# Nanobody swaps against a DUF4890 domain-containing protein

The target was a DUF4890 domain-containing protein from Flavobacteriaceae, or possibly one domain of it.

Target sequence: MKKTISLIAFLVVTITSFAQSKSNWNEGRFERSKVYAEMAAKEFNLTKAQQEELYEMKVQHYEDQYEATQKFNKGEITKEEKKESNKKFGRYFNKLTGKNYKELKPFYDKVNKELAKLK

Starting nanobody: QVQLQESGGGLVQPGGSLRLSCAASGSISAINTMGWYRQAPGKQREPVAISVNENLIYYAEPVKGRFTISRDNAQNKVYLQMNSLKPEDTAVYYCWLFDMDNTPSSWGQGTQVTVSS

Folding the sequences together gives this model.
Amino acid sequence: MKKTISLIAFLVVTITSFAQSKSNWNEGRFERSKVYAEMAAKEFNLTKAQQEELYEMKVQHYEDQYEATQKFNKGEITKEEKKESNKKFGRYFNKLTGKNYKELKPFYDKVNKELAKLK
Amino acid sequence: QVQLQESGGGLVQPGGSLRLSCAASGSISAINTMGWYRQAPGKQREPVAISVNENLIYYAEPVKGRFTISRDNAQNKVYLQMNSLKPEDTAVYYCWLFDMDNTPSSWGQGTQVTVSS
């Protein structure tokens, strides 16, 4: 039952590993969230309202990841607790798109390539 | 084009309070993020408080519990209530706006806050 959550955590762990060397809750997360929501809206034919919701949820996801990473590095939470922000966003995004991880993987690969261009 | 105008800075003793205001004018989409950054002499500009919307707000750790951001979306204004001010809060405070549909970020000219005996 928890195995599907682990797949979402894998995707975010690779991004988080690079981000852990630098504290970064600045304007970059907003630009990344904008790009993510825009690409998802095109890929999955989201309404404008859905795109706006996704943008806000992605901003929250980046903030949750940052806070969890800081707490994990201080020994305040476990590795499993650190993954919860990713699991939460994954459940939301599956519901929003009506798709499972396997169906979403091509999108994740595509969006991660675009986000890598933003620094 | 968006223009941002800050006000409410000044000189205050440690432990005092100030309320910053920022008015946004121009072409602004319905979804926008507003907030406050600050820059102390010789330091990089850093985020202080950011409001993604009325209900989704976060603060830099050094100001949690002392500063409160709020918005008046009808007037496109954002406020920063700064309580229990400390000398390390001394900086130029910049209003900032990020528009989901437009880029780049917009910045105010800044307002000086000085906390000194």
């Amino acid at each position: 039952m928890k195995k599907t959550i682990s797949l979402i955590a894998f995707l975010v762990v690779t991004i988080t590993s690079f981000a852990q060397s630098k504290s970064n809750w600045n304007e970059g997360r907003f630009e990344r969230s904008k790009v993510y929501a825009e690409m998802a809206a095109k890929e999955f034919n989201l309404t404008k309202a859905q795109q706006e919701e996704l943008y806000e949820m992605k901003v929250q996801h980046y903030e949750d990841q940052y806070e969890a990473t800081q707490k994990f590095n201080k020994g305040e939470i476990t590795k499993e607790e650190k993954k919860e922000s990713n699991k939460k966003f994954g459940r939301y995004f599956n519901k929003l798109t009506g798709k499972n991880y396997k169906e979403l993987k091509p999108f994740y690969d595509k969006v991660n390539k675009e986000l890598a261009k933003l620094k | 084009q968006v223009q941002l105008q800050e006000s409410g800075g000044g000189l205050v003793q440690p432990g005092g309070s100030l309320r910053l205001s920022c008015a946004a004018s121009g072409s602004i989409s319905a979804i926008n993020t507003m907030g406050w950054y600050r820059q102390a002499p010789g330091k990089q500009r850093e985020p202080v408080a950011i409001s993604v919307n009325e209900n989704l707000i976060y603060y830099a750790e050094p100001v949690k519990g002392r500063f409160t951001i709020s918005r008046d979306n009808a007037q496109n204004k954002v406020y920063l209530q700064m309580n229990s001010l400390k000398p390390e809060d001394t900086a130029v405070y910049y209003c900032w706006l990020f528009d989901m549909d437009n880029t780049p970020s917009s910045w105010g000219q800044g307002t000086q806050v000085t906390v000194s005996s």

The target's site was mostly helical, with aromatic and aliphatic residues (W25, F30, Y55, V59) set among charged ones (E27, E31, K34, E52, E56, E63). The nanobody reached it with all three CDR loops. Numbering is sequential along each chain and follows no antibody scheme. All structures and binding effects here came from computation, not experiment.

Each mutant was compared with the working design, the best sequence up to that point. Every mutant combined several swaps, so no swap's effect was isolated.

## T to N at position 33, L to T at 56, Y to E at 58

These swaps in the binding region were predicted to disfavor binding. Binder T33 had hydrogen-bonded to target Y55, L56 had touched target E56, and Y58 had rested against target W25, V59 and E63. The mutant could not be placed reliably, but its new glutamate may have been repelled by target E63.

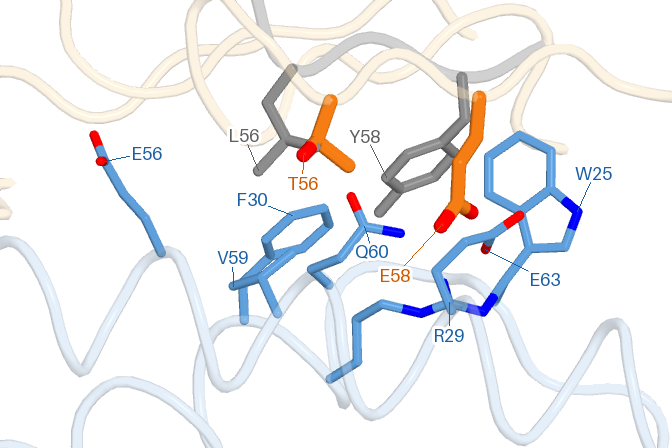
Swaps Y to E at 58 and L to T at 56 near target W25, E56 and E63, with old side chains gray, new ones orange and target residues blue. Each close-up shows one of several predicted models, with close polar atoms joined by dashes; a bond that most other predictions lack is treated as absent in the text.

## I to R at position 31, L to Q at 56, Y to N at 58, D to E at 101

This mutant was predicted to be about as able to bind, and was not kept. Binder R31 gave up packing with target Y55 but formed a salt bridge to target E52. Binder Q56 and N58 hydrogen-bonded to target Q60 and E63, leaving target E56 and V59, while binder E101 preserved a salt bridge to target K48. Polar gains may have offset lost packing.

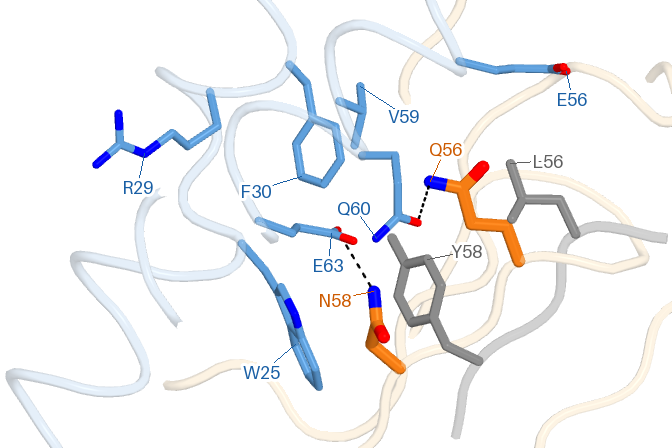
Swaps Y to N at 58 and L to Q at 56 near target Q60 and E63.

## L to S at position 56, W to S at 96, M to I at 100, T to I at 103

Edited this way, the nanobody was expected to bind less strongly. Binder W96 had covered target E27 and F30, and M100 had lain against target E52 and Y55. No dependable pose emerged, though serine was probably too small to replace the tryptophan ring.

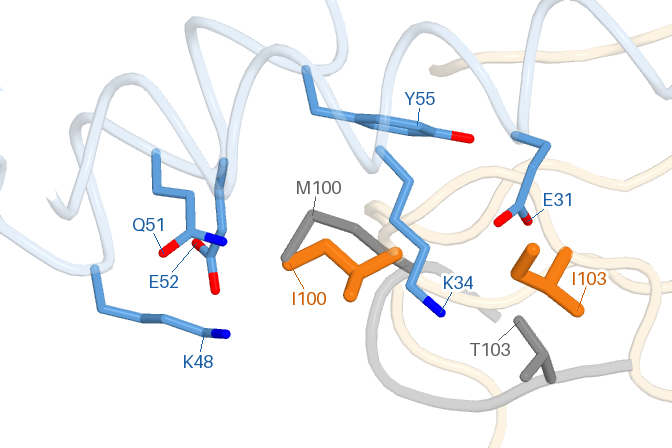
Swaps M to I at 100 and T to I at 103 near target K34 and Y55.

## L to I at position 56, M to Q at 100

Modelled engagement of the target waned. The new contacts were uncertain, but glutamine's polar amide may have suited target Y55 less well than the binder's methionine had.

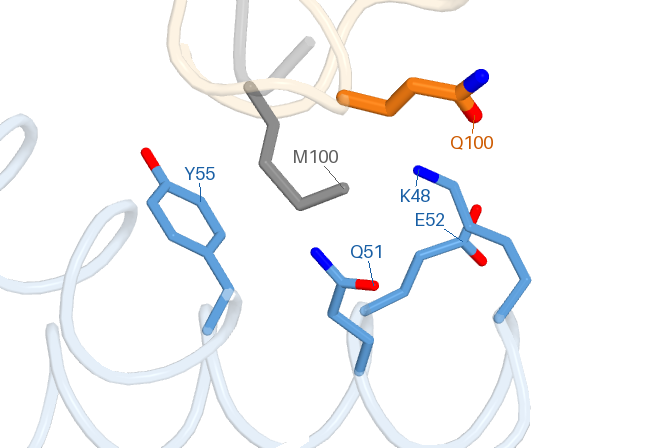
Swap M to Q at 100 near target E52 and Y55.

## Y to R at position 58, M to V at 100

With these swaps, predicted binding weakened. The binder lost a ring beside target W25 and some reach toward target Y55. Either could have mattered, but the pose was too uncertain to tell.

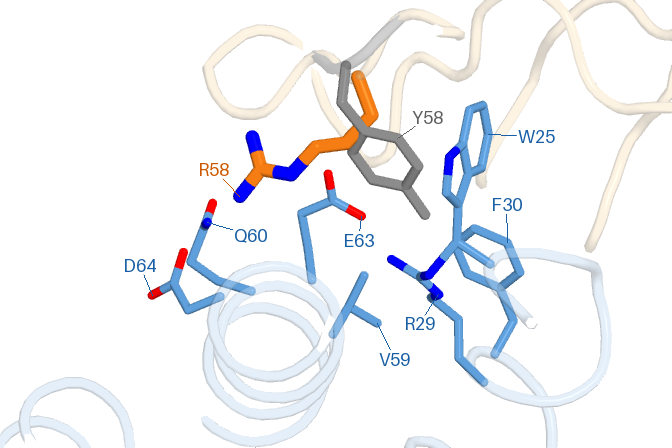
Swap Y to R at 58 near target W25 and E63.

## I to Y at position 31, M to G at 100

In the presence of this pair, computed binding appeared diminished. Binder I31 and M100 had both leaned on target E52 and Y55. Glycine presumably left a gap there, although no trustworthy structure confirmed it.

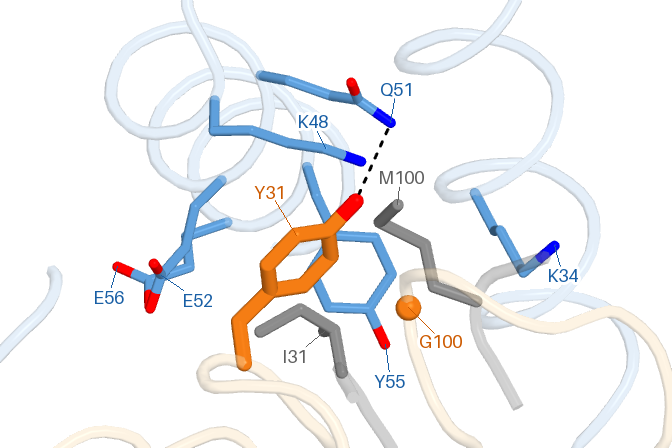
Swaps M to G at 100 and I to Y at 31 near target E52 and Y55.

## V to W at position 52, Y to M at 58, S to A at 105

These swaps were computed to disfavor binding, and left the pose unresolved. Binder V52 had only grazed target F30, Y55, E56 and V59, yet tryptophan may have been too bulky there. Alanine also lacked the hydroxyl of binder S105, which had hydrogen-bonded to target E27.

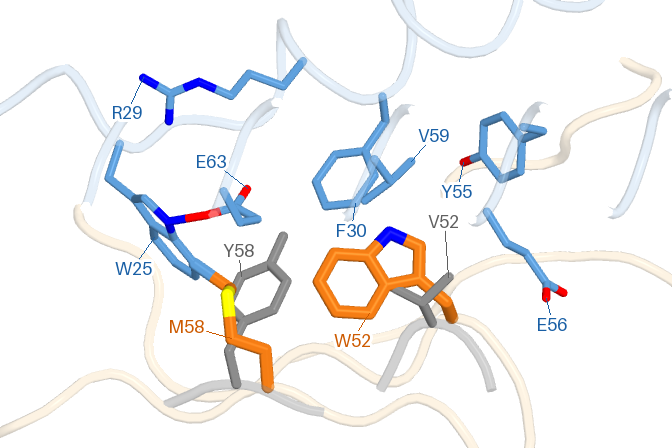
Swaps V to W at 52 and Y to M at 58 near target F30 and V59.

## L to Y at position 56, Y to L at 59, F to K at 98, S to Y at 105

This mutant was predicted to be less able to bind. Binder F98 had sat among target F30, E31, K34 and Y55. No clear placement emerged, but burying a charge between those rings, near another lysine, was plausibly costly.

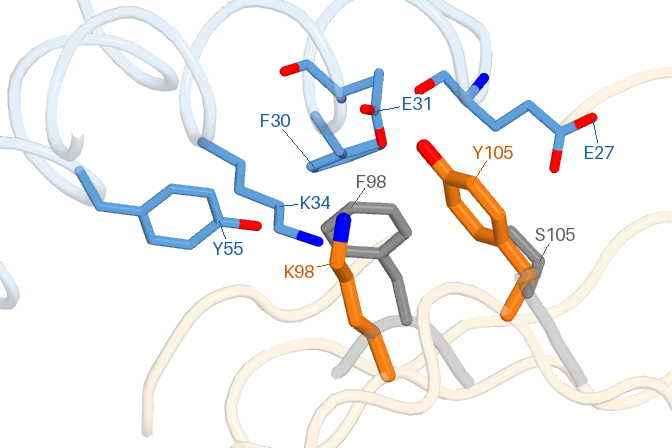
Swaps F to K at 98 and S to Y at 105 near target E27, F30 and K34.

## Y to M at position 58, W to S at 96, M to E at 100

So edited, the nanobody was expected to bind less strongly. It lost rings that had met target W25 and F30, and gained an acid where methionine had touched target E52. Without a reliable pose, poorer packing and repulsion remained inferences.

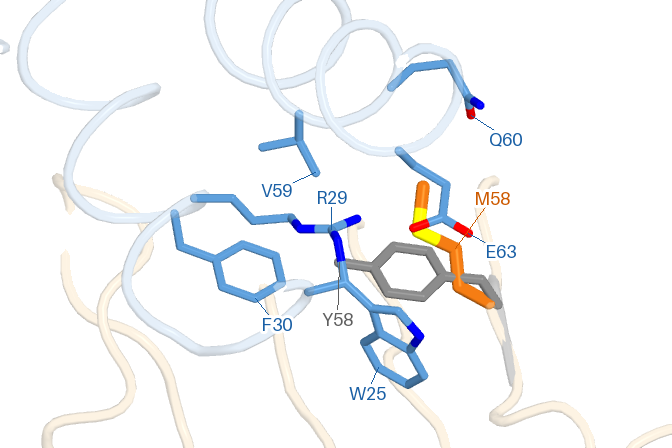
Swap Y to M at 58 near target W25 and V59.

## F to L at position 98, M to L at 100, D to N at 101

Predicted engagement intensified, and this mutant became the working design. Binder L98 retained target F30, E31 and K34 but not Y55, while L100 retained target Y55 but not E52. Binder N101 lost the salt bridge to target K48.

The pose shifted, however. Binder V52 now packed against target Y55, and the binder's D99 backbone and S105 hydrogen-bonded to target K34 and E31, respectively. The benefit may have come from this reseating, with the leucines keeping the patch nonpolar.

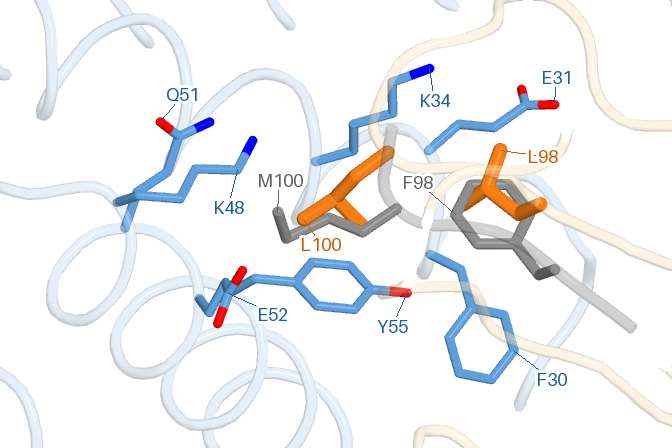
Swaps F to L at 98 and M to L at 100 near target F30, K34 and Y55.

## Y to F at position 58, L to S at 98, T to R at 103

With these swaps, modelled binding weakened. Binder Y58 and T103 had been hydrogen-bonding to target Q60 and K34. The new arrangement was uncertain, but both bonds may have gone, along with leucine's packing against target F30.

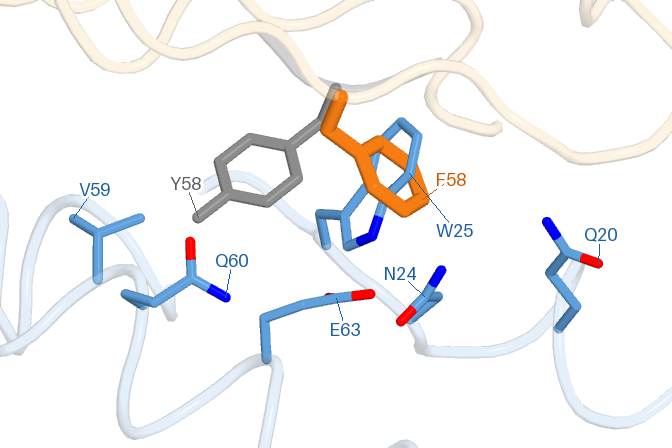
Swap Y to F at 58 near target W25 and Q60.

## I to F at position 31, N to S at 53

With this pair present, computed binding appeared enhanced, and both swaps were carried forward. Binder I31 had by then packed only against target E52, whereas F31 spanned target E52, Y55 and E56. Binder S53 kept asparagine's hydrogen bond to target E56. The ring's broader surface plausibly helped, despite a lost salt bridge between binder R45 and target E27.

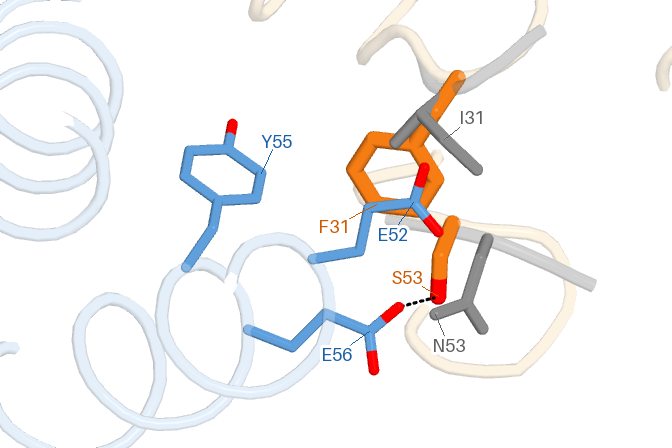
Swaps I to F at 31 and N to S at 53 near target E52, Y55 and E56.

## I to Q at position 50, Y to N at 58, S to R at 105

These swaps were predicted to disfavor binding strongly. Binder Q50 kept target F30 and added W25, N58 hydrogen-bonded to target E63 in place of Q60, and R105 traded a hydrogen bond to target E31 for a salt bridge to E27. The pose moved, undoing the packing of binder L100 with target E52 and binder W107 with target E27. The contacts did not fully explain so large a drop.

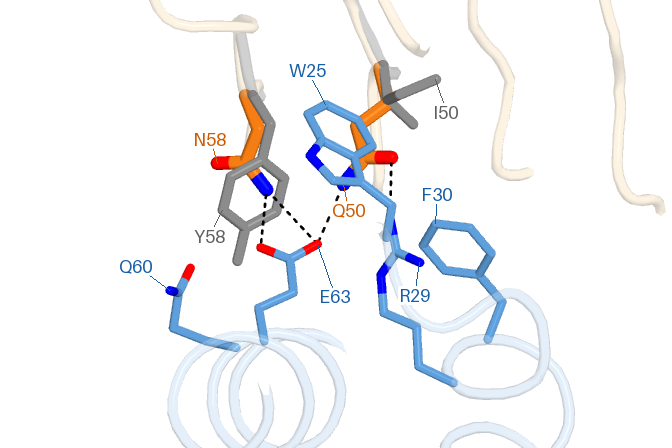
Swaps Y to N at 58 and I to Q at 50 near target W25 and F30.

## L to F at position 56, D to Q at 99, N to A at 102

This mutant was predicted to be better able to bind, and replaced the working design. Binder L56 had met only target E56, but F56 also reached target W25, V59 and Q60. Binder Q99 and A102 hydrogen-bonded to target K34 through their backbones. In the shifted pose, binder N101 gained bonds to target E38 and Q51, while binder F31 lost its packing. The wider ring and added bonds may have outweighed that loss.

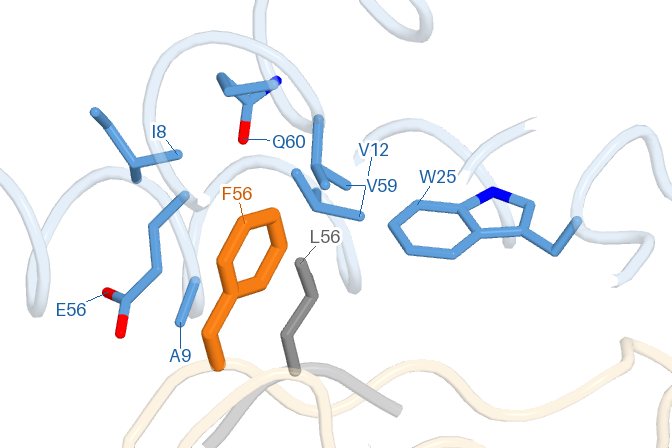
Swap L to F at 56 near target W25, V59 and Q60.

## V to M at position 52, L to E at 98

With these edits, the nanobody was expected to bind far less strongly. Binder V52 had contacted target F30 and V59, and L98 target F30, E31, K34 and Y55. No credible pose was found, but glutamate probably fitted poorly between two rings and beside target E31.

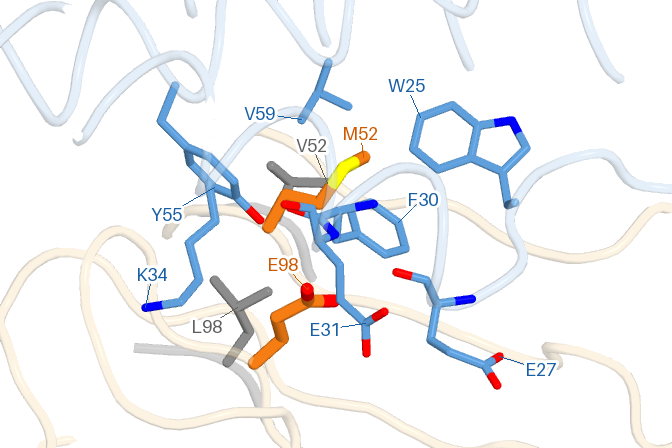
Swaps V to M at 52 and L to E at 98 near target F30, E31 and Y55.

## M to K at position 34, Y to L at 58, T to G at 103, S to P at 105

Computed engagement intensified, and all four swaps were kept. Binder Y58 had been touching only target W25, while L58 added target F30 and E63. Binder P105 met target E31, where serine had no longer held a steady contact, and binder F31 regained its packing. Better nonpolar fit was a plausible cause, since binder position 34 made no stable contact before or after, and G103 merely brushed the target's K34.

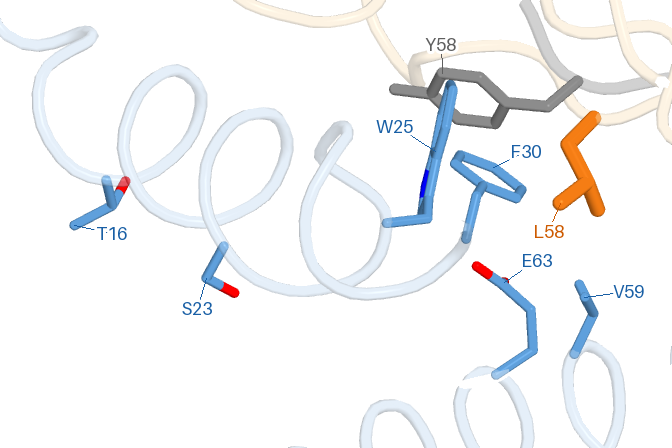
Swap Y to L at 58 near target W25, F30 and E63.

## V to L at position 52, S to T at 53, F to L at 56, G to D at 103

With these swaps, predicted binding weakened sharply. Binder L52 touched more of the target than valine had, and D103 still only skimmed target K34. However, binder T53 lost the hydrogen bond to target E56, and L56 held none of phenylalanine's contacts with target E56, V59 and Q60. Those losses probably dominated.

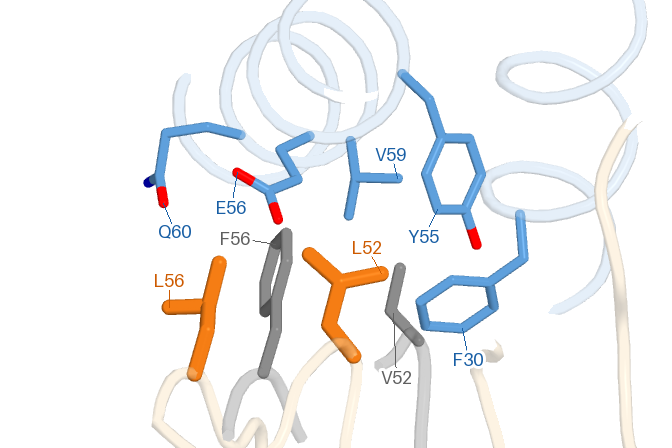
Swaps V to L at 52 and F to L at 56 near target E56, V59 and Q60.

## What the predictions favored

The best design was the mutant that introduced binder K34, L58, G103 and P105. It was predicted to bind far better than the starting nanobody, with a confidently modelled interface.

Final sequence: QVQLQESGGGLVQPGGSLRLSCAASGSISAFNTKGWYRQAPGKQREPVAISVSENFILYAEPVKGRFTISRDNAQNKVYLQMNSLKPEDTAVYYCWLLQLNAGPPSWGQGTQVTVSS

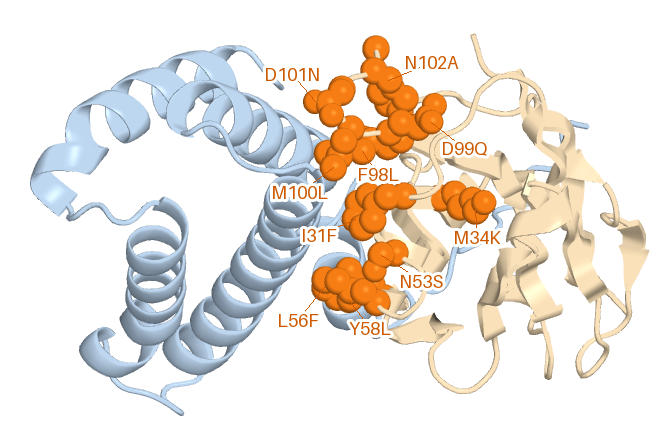
The final complex, with the target pale blue, the binder pale orange and changed side chains as orange spheres.

The predictions favored nonpolar cover for target W25, F30, Y55 and V59. The binder supplied it through leucines at 58, 98 and 100 and phenylalanines at 31 and 56, alongside its original I50, V52 and W96. Polar links surrounded this core: binder T33, S53 and N101 hydrogen-bonded to target Y55, E56 and Q51, binder R45 paired with target E27, and the CDR3 backbone held target K34 and E38.

Within the limits of combined swaps, the predictions argued against charge or serine at binder position 98, serine at 96, glutamine at 50 and enlargement at 52. Shape seemed to count as well as hydrophobicity: at binder position 100, leucine appeared in an improved mutant, whereas isoleucine, valine, glycine and polar replacements appeared only in poorer ones.